# Replacements in a nanobody against a ferritin-like protein

The target is a ferritin-like domain-containing protein from an Acidobacteriota bacterium.

Target sequence: MLATARAAGVASPALAALTGGKALARTEETDLEILSAALLLEHHAIALYGHGLKLSLFPPGLRAYATEFRGDHQGHRDTQAAIMEERGAVAPVPRDDYDFAHAPAGDDFVRLALEIEIAAQRAYTGLISHIRTSDYLLSAAFILIDEVRHMTVWQRVLGLRIY

Starting nanobody, numbered sequentially rather than by an antibody scheme: QVQLQESGGGLVQAGGSLKLSCTASGLIFRIFSMGWFRQIARKKREFVASISGFVGTTNYLDSVKGRFIISRDDAKNTLYLQMNSLKPEDTAVYYCAASVLQLRPDRPSYYDYWGQGTQVTVSS

Computed backbone of the complex, before any changes:
């Protein structure tokens, strides 16, 4: 008597690991969840850069970069909040309790900014695979490019390996 | 509309075990770093354990290392804390938390969402 094994639809272990084995049926409600997560990330980045600029924690020669990158994150926030609002959803607002009171100054603060950009890049890379609507997908791709550009600048400034 | 709901707390004798669960909704669970914190009345929330999104990197409070095991099931949107060899000093309200950033897992201020908490009481 032959035990019958049914053919599984999973193409590779790597793909299954990336999806956690979950079916990828997507809705616009999933895009709203993605937008909400992305906005939390952007609010946190804006707060970090704002703190560093307000208290002069960036090395003086790097203030122009920090100002530009904060502006880019503000643009990312505005674009994604607008998409949520167009779809009838309430965009999450920033918290009022970010605690950067012990943030280091100088190159160590630049390392913290780099860490947030790396975390942002990883988050958007994961988010993109789940986006259903093409207009948001295009926006997310441009945002990811900005995150990688921010990473590259900080890596170069710190004398780290650039890929 | 994000909700984190803890369960599995209760009363247990010292040396016993409990497994806490935290079910998440309204977010893409696999993206989020997840953490467990605990709080005794009138004290600050204390970090217990964390597990990152994607790779699953874990961190533990020194006093629970080797006794507690954090894990996650991304398919079920559920975070777990297996607590073994429980001691009376482990008595606390345990909170589940989620952060989209994997920056400072031991700092409550880096977490975006919090559960309501579940009571764990360890009797001698």
């Amino acid at each position: 008597m032959l035990a019958t094994a049914r053919a599984a639809g999973v193409a590779s272990p790597a793909l299954a690991a990336l999806t956690g084995g979950k079916a990828l049926a997507r809705t616009e409600e999933t895009d709203l969840e993605i937008l909400s997560a992305a906005l939390l990330l952007e609010h946190h980045a804006i707060a970090l850069y704002g703190h560093g600029l307000k208290l002069s924690l960036f090395p003086p020669g790097l203030r122009a970069y920090a100002t530009e990158f904060r502006g880019d994150h503000q643009g990312h926030r505005d674009t994604q909040a607008a998409i949520m609002e167009e779809r009838g959803a309430v965009a999450p607002v920033p918290r009022d309790d970010y605690d950067f009171a012990h943030a280091p100054a100088g190159d160590d603060f630049v390392r913290l900014a780099l860490e947030i950009e790396i975390a942002a890049q990883r988050a958007y890379t994961g988010l993109i695979s789940h986006i259903r609507t093409s207009d948001y997908l295009l926006s997310a791709a441009f945002i990811l490019i900005d995150e990688v550009r921010h990473m590259t600048v900080w890596q170069r400034v710190l004398g780290l390996r650039i890929y | 509309q994000v909700q984190l709901q803890e369960s599995g707390g209760g009363l247990v004798q010292a040396g016993g075990s409990l497994k806490l669960s935290c079910t998440a909704s309204g977010l893409i669970f696999r993206i989020f770093s997840m953490g467990w914190f605990r709080q005794i009345a009138r004290k600050k929330r204390e970090f217990v354990a964390s597990i990152s999104g994607f790779v699953g990197t874990t961190n533990y409070l020194d006093s629970v290392k080797g006794r507690f095991i954090i894990s996650r099931d991304d398919a079920k949107n559920t975070l777990y804390l297996q607590m073994n060899s429980l001691k009376p000093e482990d008595t606390a309200v345990y909170y589940c938390a989620a952060s989209v950033l994997q920056l400072r897992p031991d700092r409550p201020s880096y977490y975006d969402y919090w559960g309501q908490g579940t009571q764990v009481t360890v009797s001698s």

None of these binders has been made or assayed; structures and binding effects alike are computed.

## M34L/Q102E

The prediction is that M34L/Q102E strengthens binding relative to the starting design. Binder position 34, in CDR1, has no steady target contact as either residue. In CDR3, Q102 grazes target A119, and E102 also brushes target R122. Elsewhere, binder I28, I31 and R104 gain contacts with target H130, G126 and H102, respectively, while binder F32, V100 and Y110 lose some packing.

Attraction between glutamate and arginine may help, but the two replacements arrive together, so neither can take the credit. This mutant becomes the baseline.

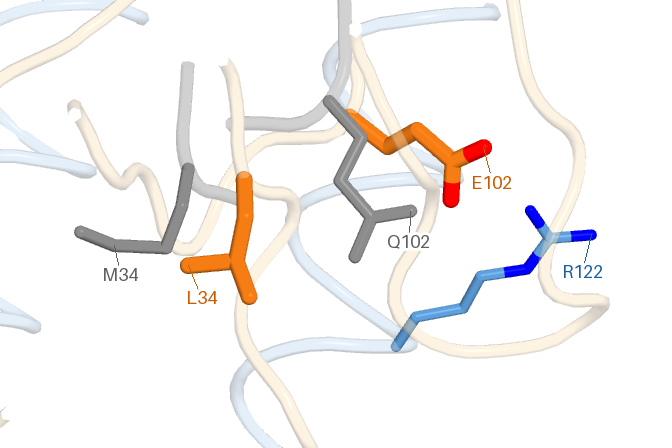
M34L/Q102E beside target R122, with old side chains in gray, new ones in orange and the target in blue. The close-ups each come from a single predicted structure, whose polar contacts are dashed; the description keeps to bonds found in a majority of the models.

## I28L

In this binder, I28L is predicted to boost binding. In CDR1, I28 rests against target I34 and H130. Leucine keeps both and adds target E33 and L127, while binder V2 and L27 also settle against this helical surface.

Leucine has the same volume as isoleucine but branches farther from the backbone, so the gain probably reflects a better fit of shape. I28L joins the baseline.

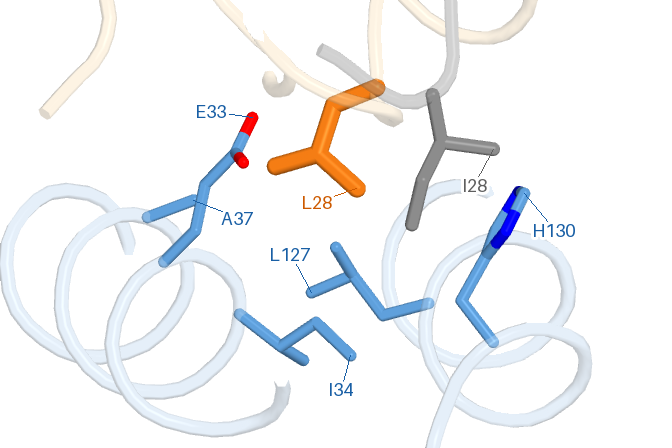
I28L among target E33, I34, A37, L127 and H130.

## R107F

Introduce R107F and the model shows no real shift in binding. Both side chains at this CDR3 position lie against target H102, although binder L27 and L28 each lose some packing in the mutant.

An aromatic ring can plausibly stand in for arginine's flat guanidinium group beside a histidine, which suggests that charge is dispensable here. The baseline keeps R107.

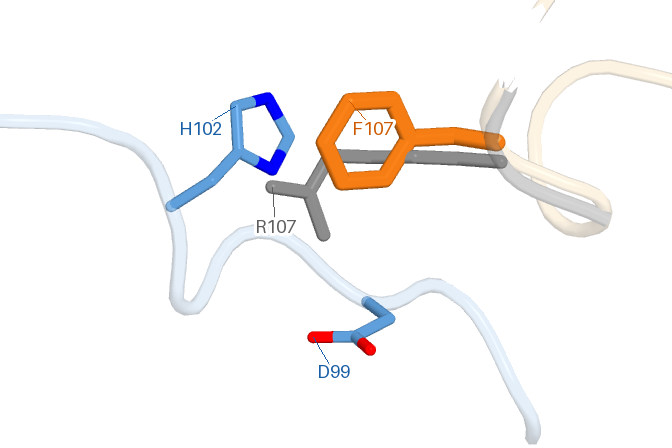
R107F near target D99 and H102.

## L101G/L103E

The expectation is that L101G/L103E greatly weakens binding. In the baseline, these CDR3 leucines cover a largely nonpolar patch: L101 meets target L41, H44, I116, A119 and A120, and L103 meets target E115 and I116. The mutant cannot be placed reliably on the target.

Glycine removes a well-packed side chain, and glutamate would bring negative charge close to target E115. Either could account for the loss, and both leucines stay.

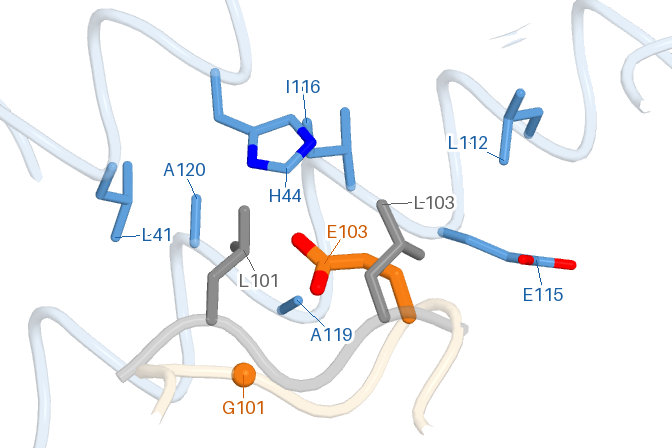
L101G/L103E laid onto the baseline pose, with target L41, H44, E115, I116 and A119.

## R104L

In this binder, R104L reduces predicted binding. R104, in CDR3, forms a salt bridge with target E115 and a hydrogen bond to target H102, whereas leucine finds no lasting partner. Binder R107 and Y110 also stop packing against that histidine, and binder L28 leaves target H130.

The likely cause is that a nonpolar side chain can supply neither of arginine's polar interactions. The baseline is unchanged.

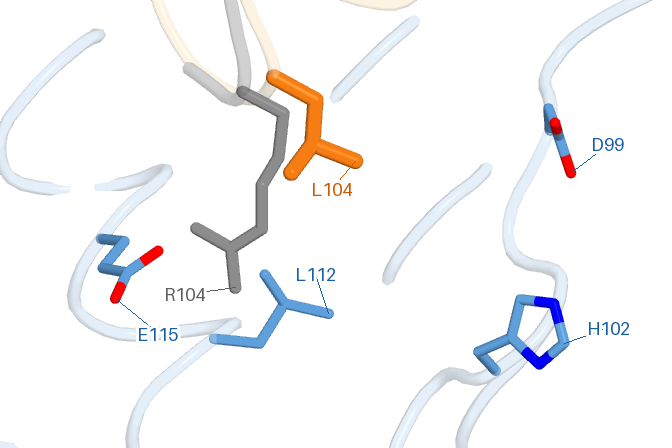
R104L with target D99, H102, L112 and E115.

## I31T/Y110R

Introduce I31T/Y110R and the result is a steep decline in computed binding. In the baseline, CDR1 residue I31 covers target G126 and L127, while CDR3 residue Y110 lies against target H44, F100 and H102. No dependable bound arrangement emerges for the mutant.

Threonine offers less nonpolar surface, and arginine trades a ring for a flexible, charged chain. Their shares of the damage are unknown, and neither is kept.

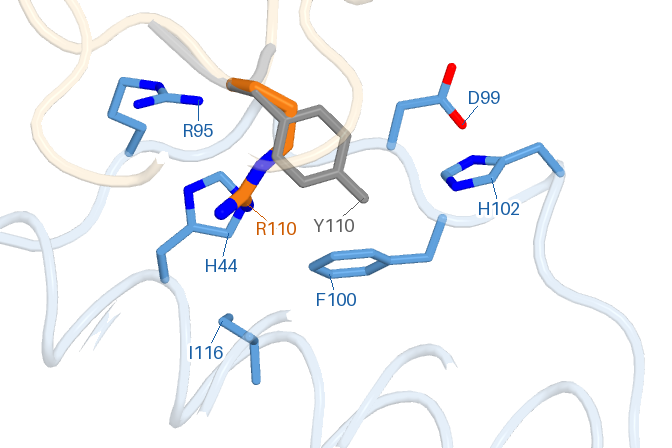
Y110R laid onto the baseline pose, with target H44, R95, F100 and H102.

## R104K

The prediction is that R104K strengthens binding. Lysine preserves the salt bridge to target E115 but gives up arginine's hydrogen bond to target H102.

Taken with R104L, this suggests that positive charge matters more here than the hydrogen bond. The contacts do not explain why lysine outperforms arginine. R104K enters the baseline.

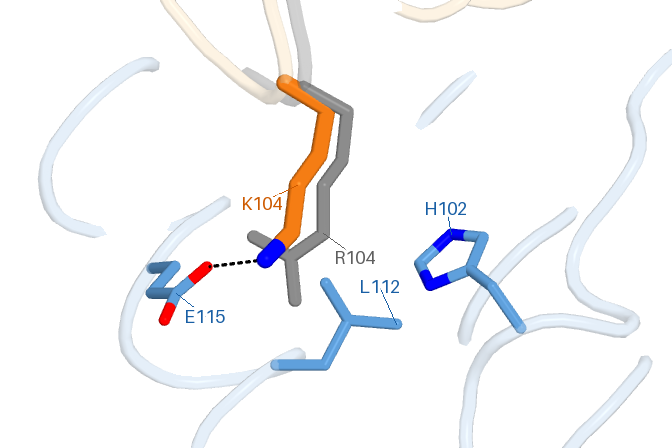
R104K with target H102, L112 and E115.

## L28V/Y111F

In this binder, L28V/Y111F is expected to reduce binding sharply. L28 spans target E33, I34 and L127, whereas Y111, in CDR3, only skims target R95. The mutant's placement is too uncertain to assign contacts.

The shorter valine may fail to reach leucine's partners, although an effect of losing the tyrosine hydroxyl cannot be excluded. The baseline stands.

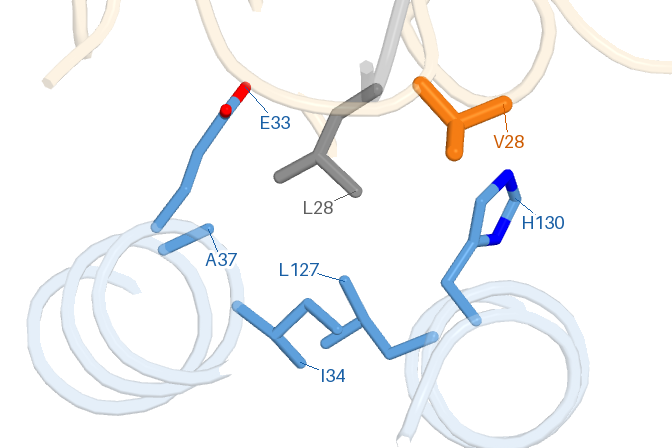
L28V laid onto the baseline pose, with target E33, I34, L127 and H130.

## G26K/S109Y

Introduce G26K/S109Y and modelled binding falls a long way. G26, in CDR1, lightly touches target E33. S109, in CDR3, rests on target D99 and hydrogen-bonds through its backbone to target R95. The mutant yields no trustworthy complex.

Both replacements put large side chains where small residues sit, so crowding or a changed loop shape is plausible at either site. Neither is carried forward.

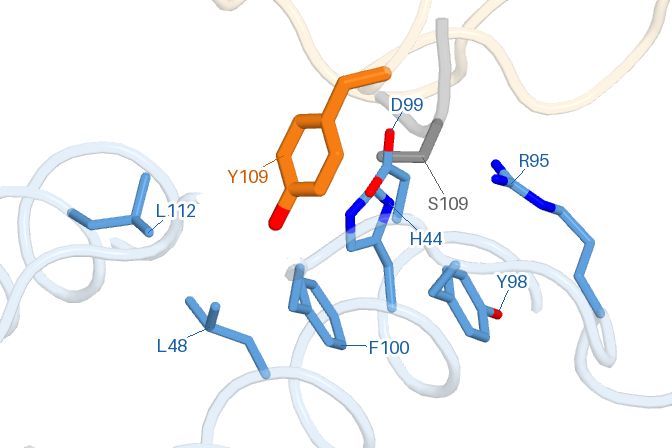
S109Y near target H44, R95, Y98, D99 and F100.

## L103F

The expectation is that L103F leaves binding essentially unchanged. Phenylalanine retains target E115 and I116 and also reaches target H44 and L112, while binder L101 picks up target A120. Binder Y110 gains a hydrogen bond to the backbone of target D99 but loses its packing and hydrogen bond with target H102.

The ring appears to fit, with gains and losses perhaps cancelling. The baseline retains L103.

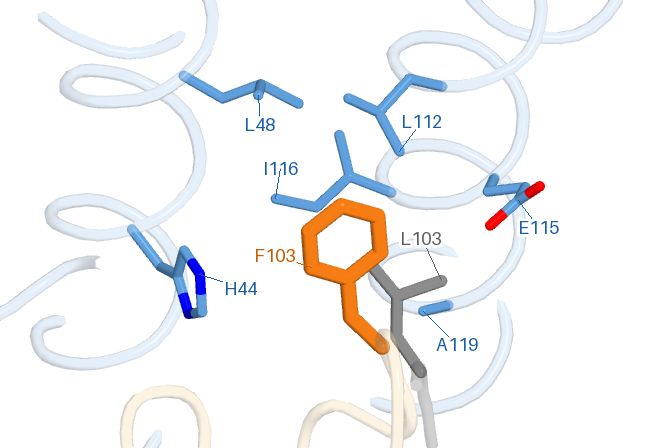
L103F among target H44, L112, E115 and I116.

## I31Y/Y110F

In this binder, I31Y/Y110F severely reduces predicted binding. I31 sits against target G126 and L127, and Y110 contacts target H44 and H102, hydrogen-bonding to the latter. The model finds no convincing way to seat the mutant.

Tyrosine may be too bulky at position 31, and phenylalanine lacks a hydroxyl for hydrogen bonding at position 110. These explanations cannot be separated, and the pair is dropped.

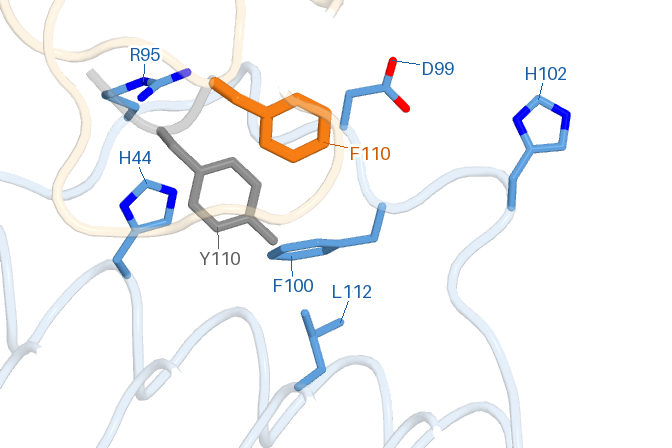
Y110F with target H44, D99, F100 and H102.

## R107S

Introduce R107S and the model gives a large decline in binding. Serine does not maintain arginine's contact with target H102. Binder Y110 also loses its hold on that histidine, and binder K104 loses its salt bridge to target E115.

Since phenylalanine is tolerated here, a large, flat side chain may be what braces this part of CDR3. R107 remains.

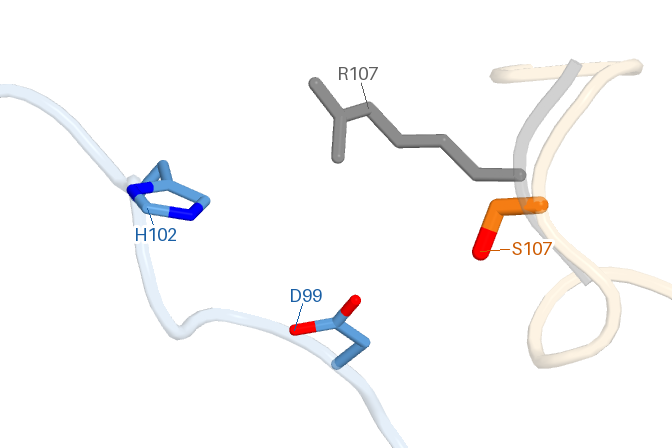
R107S near target D99 and H102.

## L101I

The prediction is that L101I weakens binding substantially. Isoleucine still touches target L41 and A119 but misses target H44 and I116. Binder V2, L27 and V100 lose packing as well.

Branching next to the backbone probably keeps isoleucine from filling the space that leucine occupies. As at binder position 28, the isomers are not interchangeable, and the baseline keeps leucine.

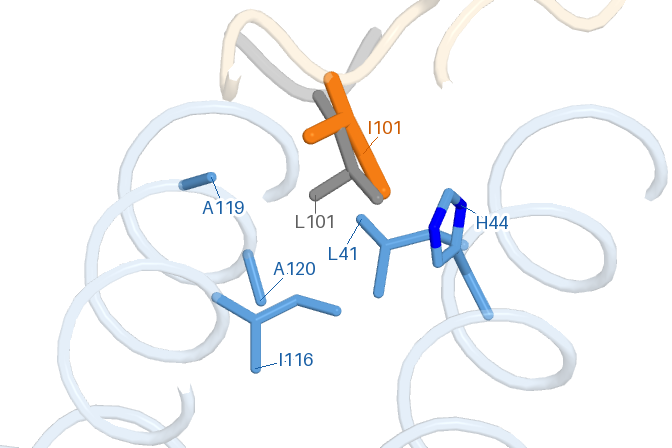
L101I among target L41, H44, I116, A119 and A120.

## L28T/R30I

In this binder, L28T/R30I is computed to reduce binding greatly. T28 exchanges leucine's packing against target E33, I34 and L127 for a hydrogen bond to that glutamate. Also in CDR1, I30 meets target K22, whereas R30 has no steady partner. The nanobody shifts: its F54 reaches target H130, while its V2 and L27 lose contacts around target T30 and E33.

The new contacts apparently do not repay the lost packing, though neither replacement is tested alone. Both are discarded.

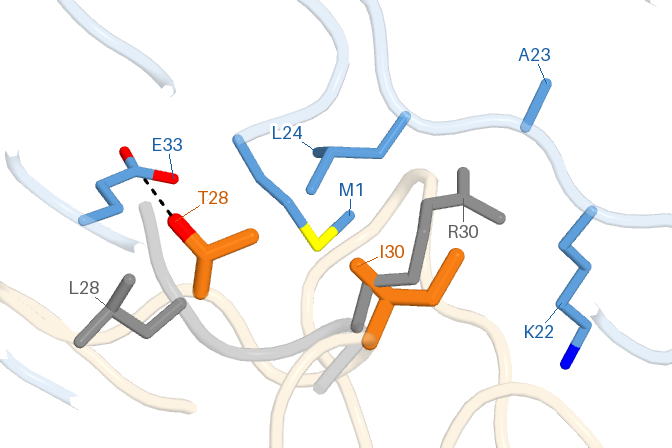
L28T/R30I, with the baseline binder laid onto the new pose, near target K22, A23, L24 and E33.

## G26N

Introduce G26N and predicted binding drops steeply. Asparagine, like glycine, only grazes target E33, but nearby contacts suffer. Binder V2 leaves that glutamate, and binder L27 loses both its backbone hydrogen bond to it and its packing against target T30.

Glycine may permit a backbone shape or close approach that positions these residues. The baseline keeps G26.

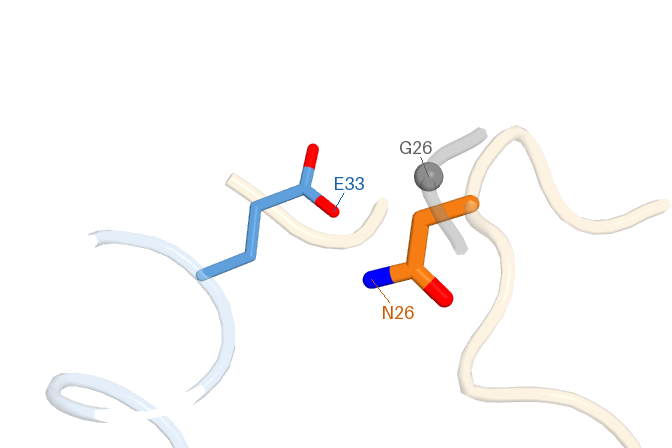
G26N beside target E33.

## The final design and what the target favors

The best design carries I28L/M34L/Q102E/R104K. It is predicted to bind far better than the starting nanobody, and its interface is modelled with confidence.

Final sequence: QVQLQESGGGLVQAGGSLKLSCTASGLLFRIFSLGWFRQIARKKREFVASISGFVGTTNYLDSVKGRFIISRDDAKNTLYLQMNSLKPEDTAVYYCAASVLELKPDRPSYYDYWGQGTQVTVSS

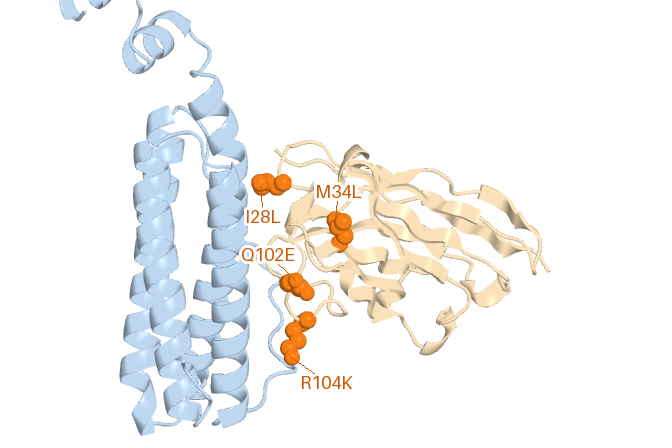
The final complex, with the target in pale blue, the binder in pale orange and the I28L/M34L/Q102E/R104K side chains as orange spheres.

The predictions favor closely fitted nonpolar side chains against the target's helices. Leucine suits binder position 28, against target I34 and L127, and binder position 101, against target L41, H44, I116 and A119. Binder position 103 accepts leucine or phenylalanine.

Around this packing, they favor a positive residue, preferably lysine, at binder position 104 for target E115, and arginine or phenylalanine at binder position 107 for target H102. Binder I31, S109 and Y110 seem worth keeping, although that evidence comes only from paired replacements. Binder D112 forms a salt bridge with target R95 but is never varied.

The predictions argue against isoleucine at binder position 101, leucine at 104, a small side chain at 107, and replacing the glycine at 26, which seems to support its neighbors despite hardly touching the target itself.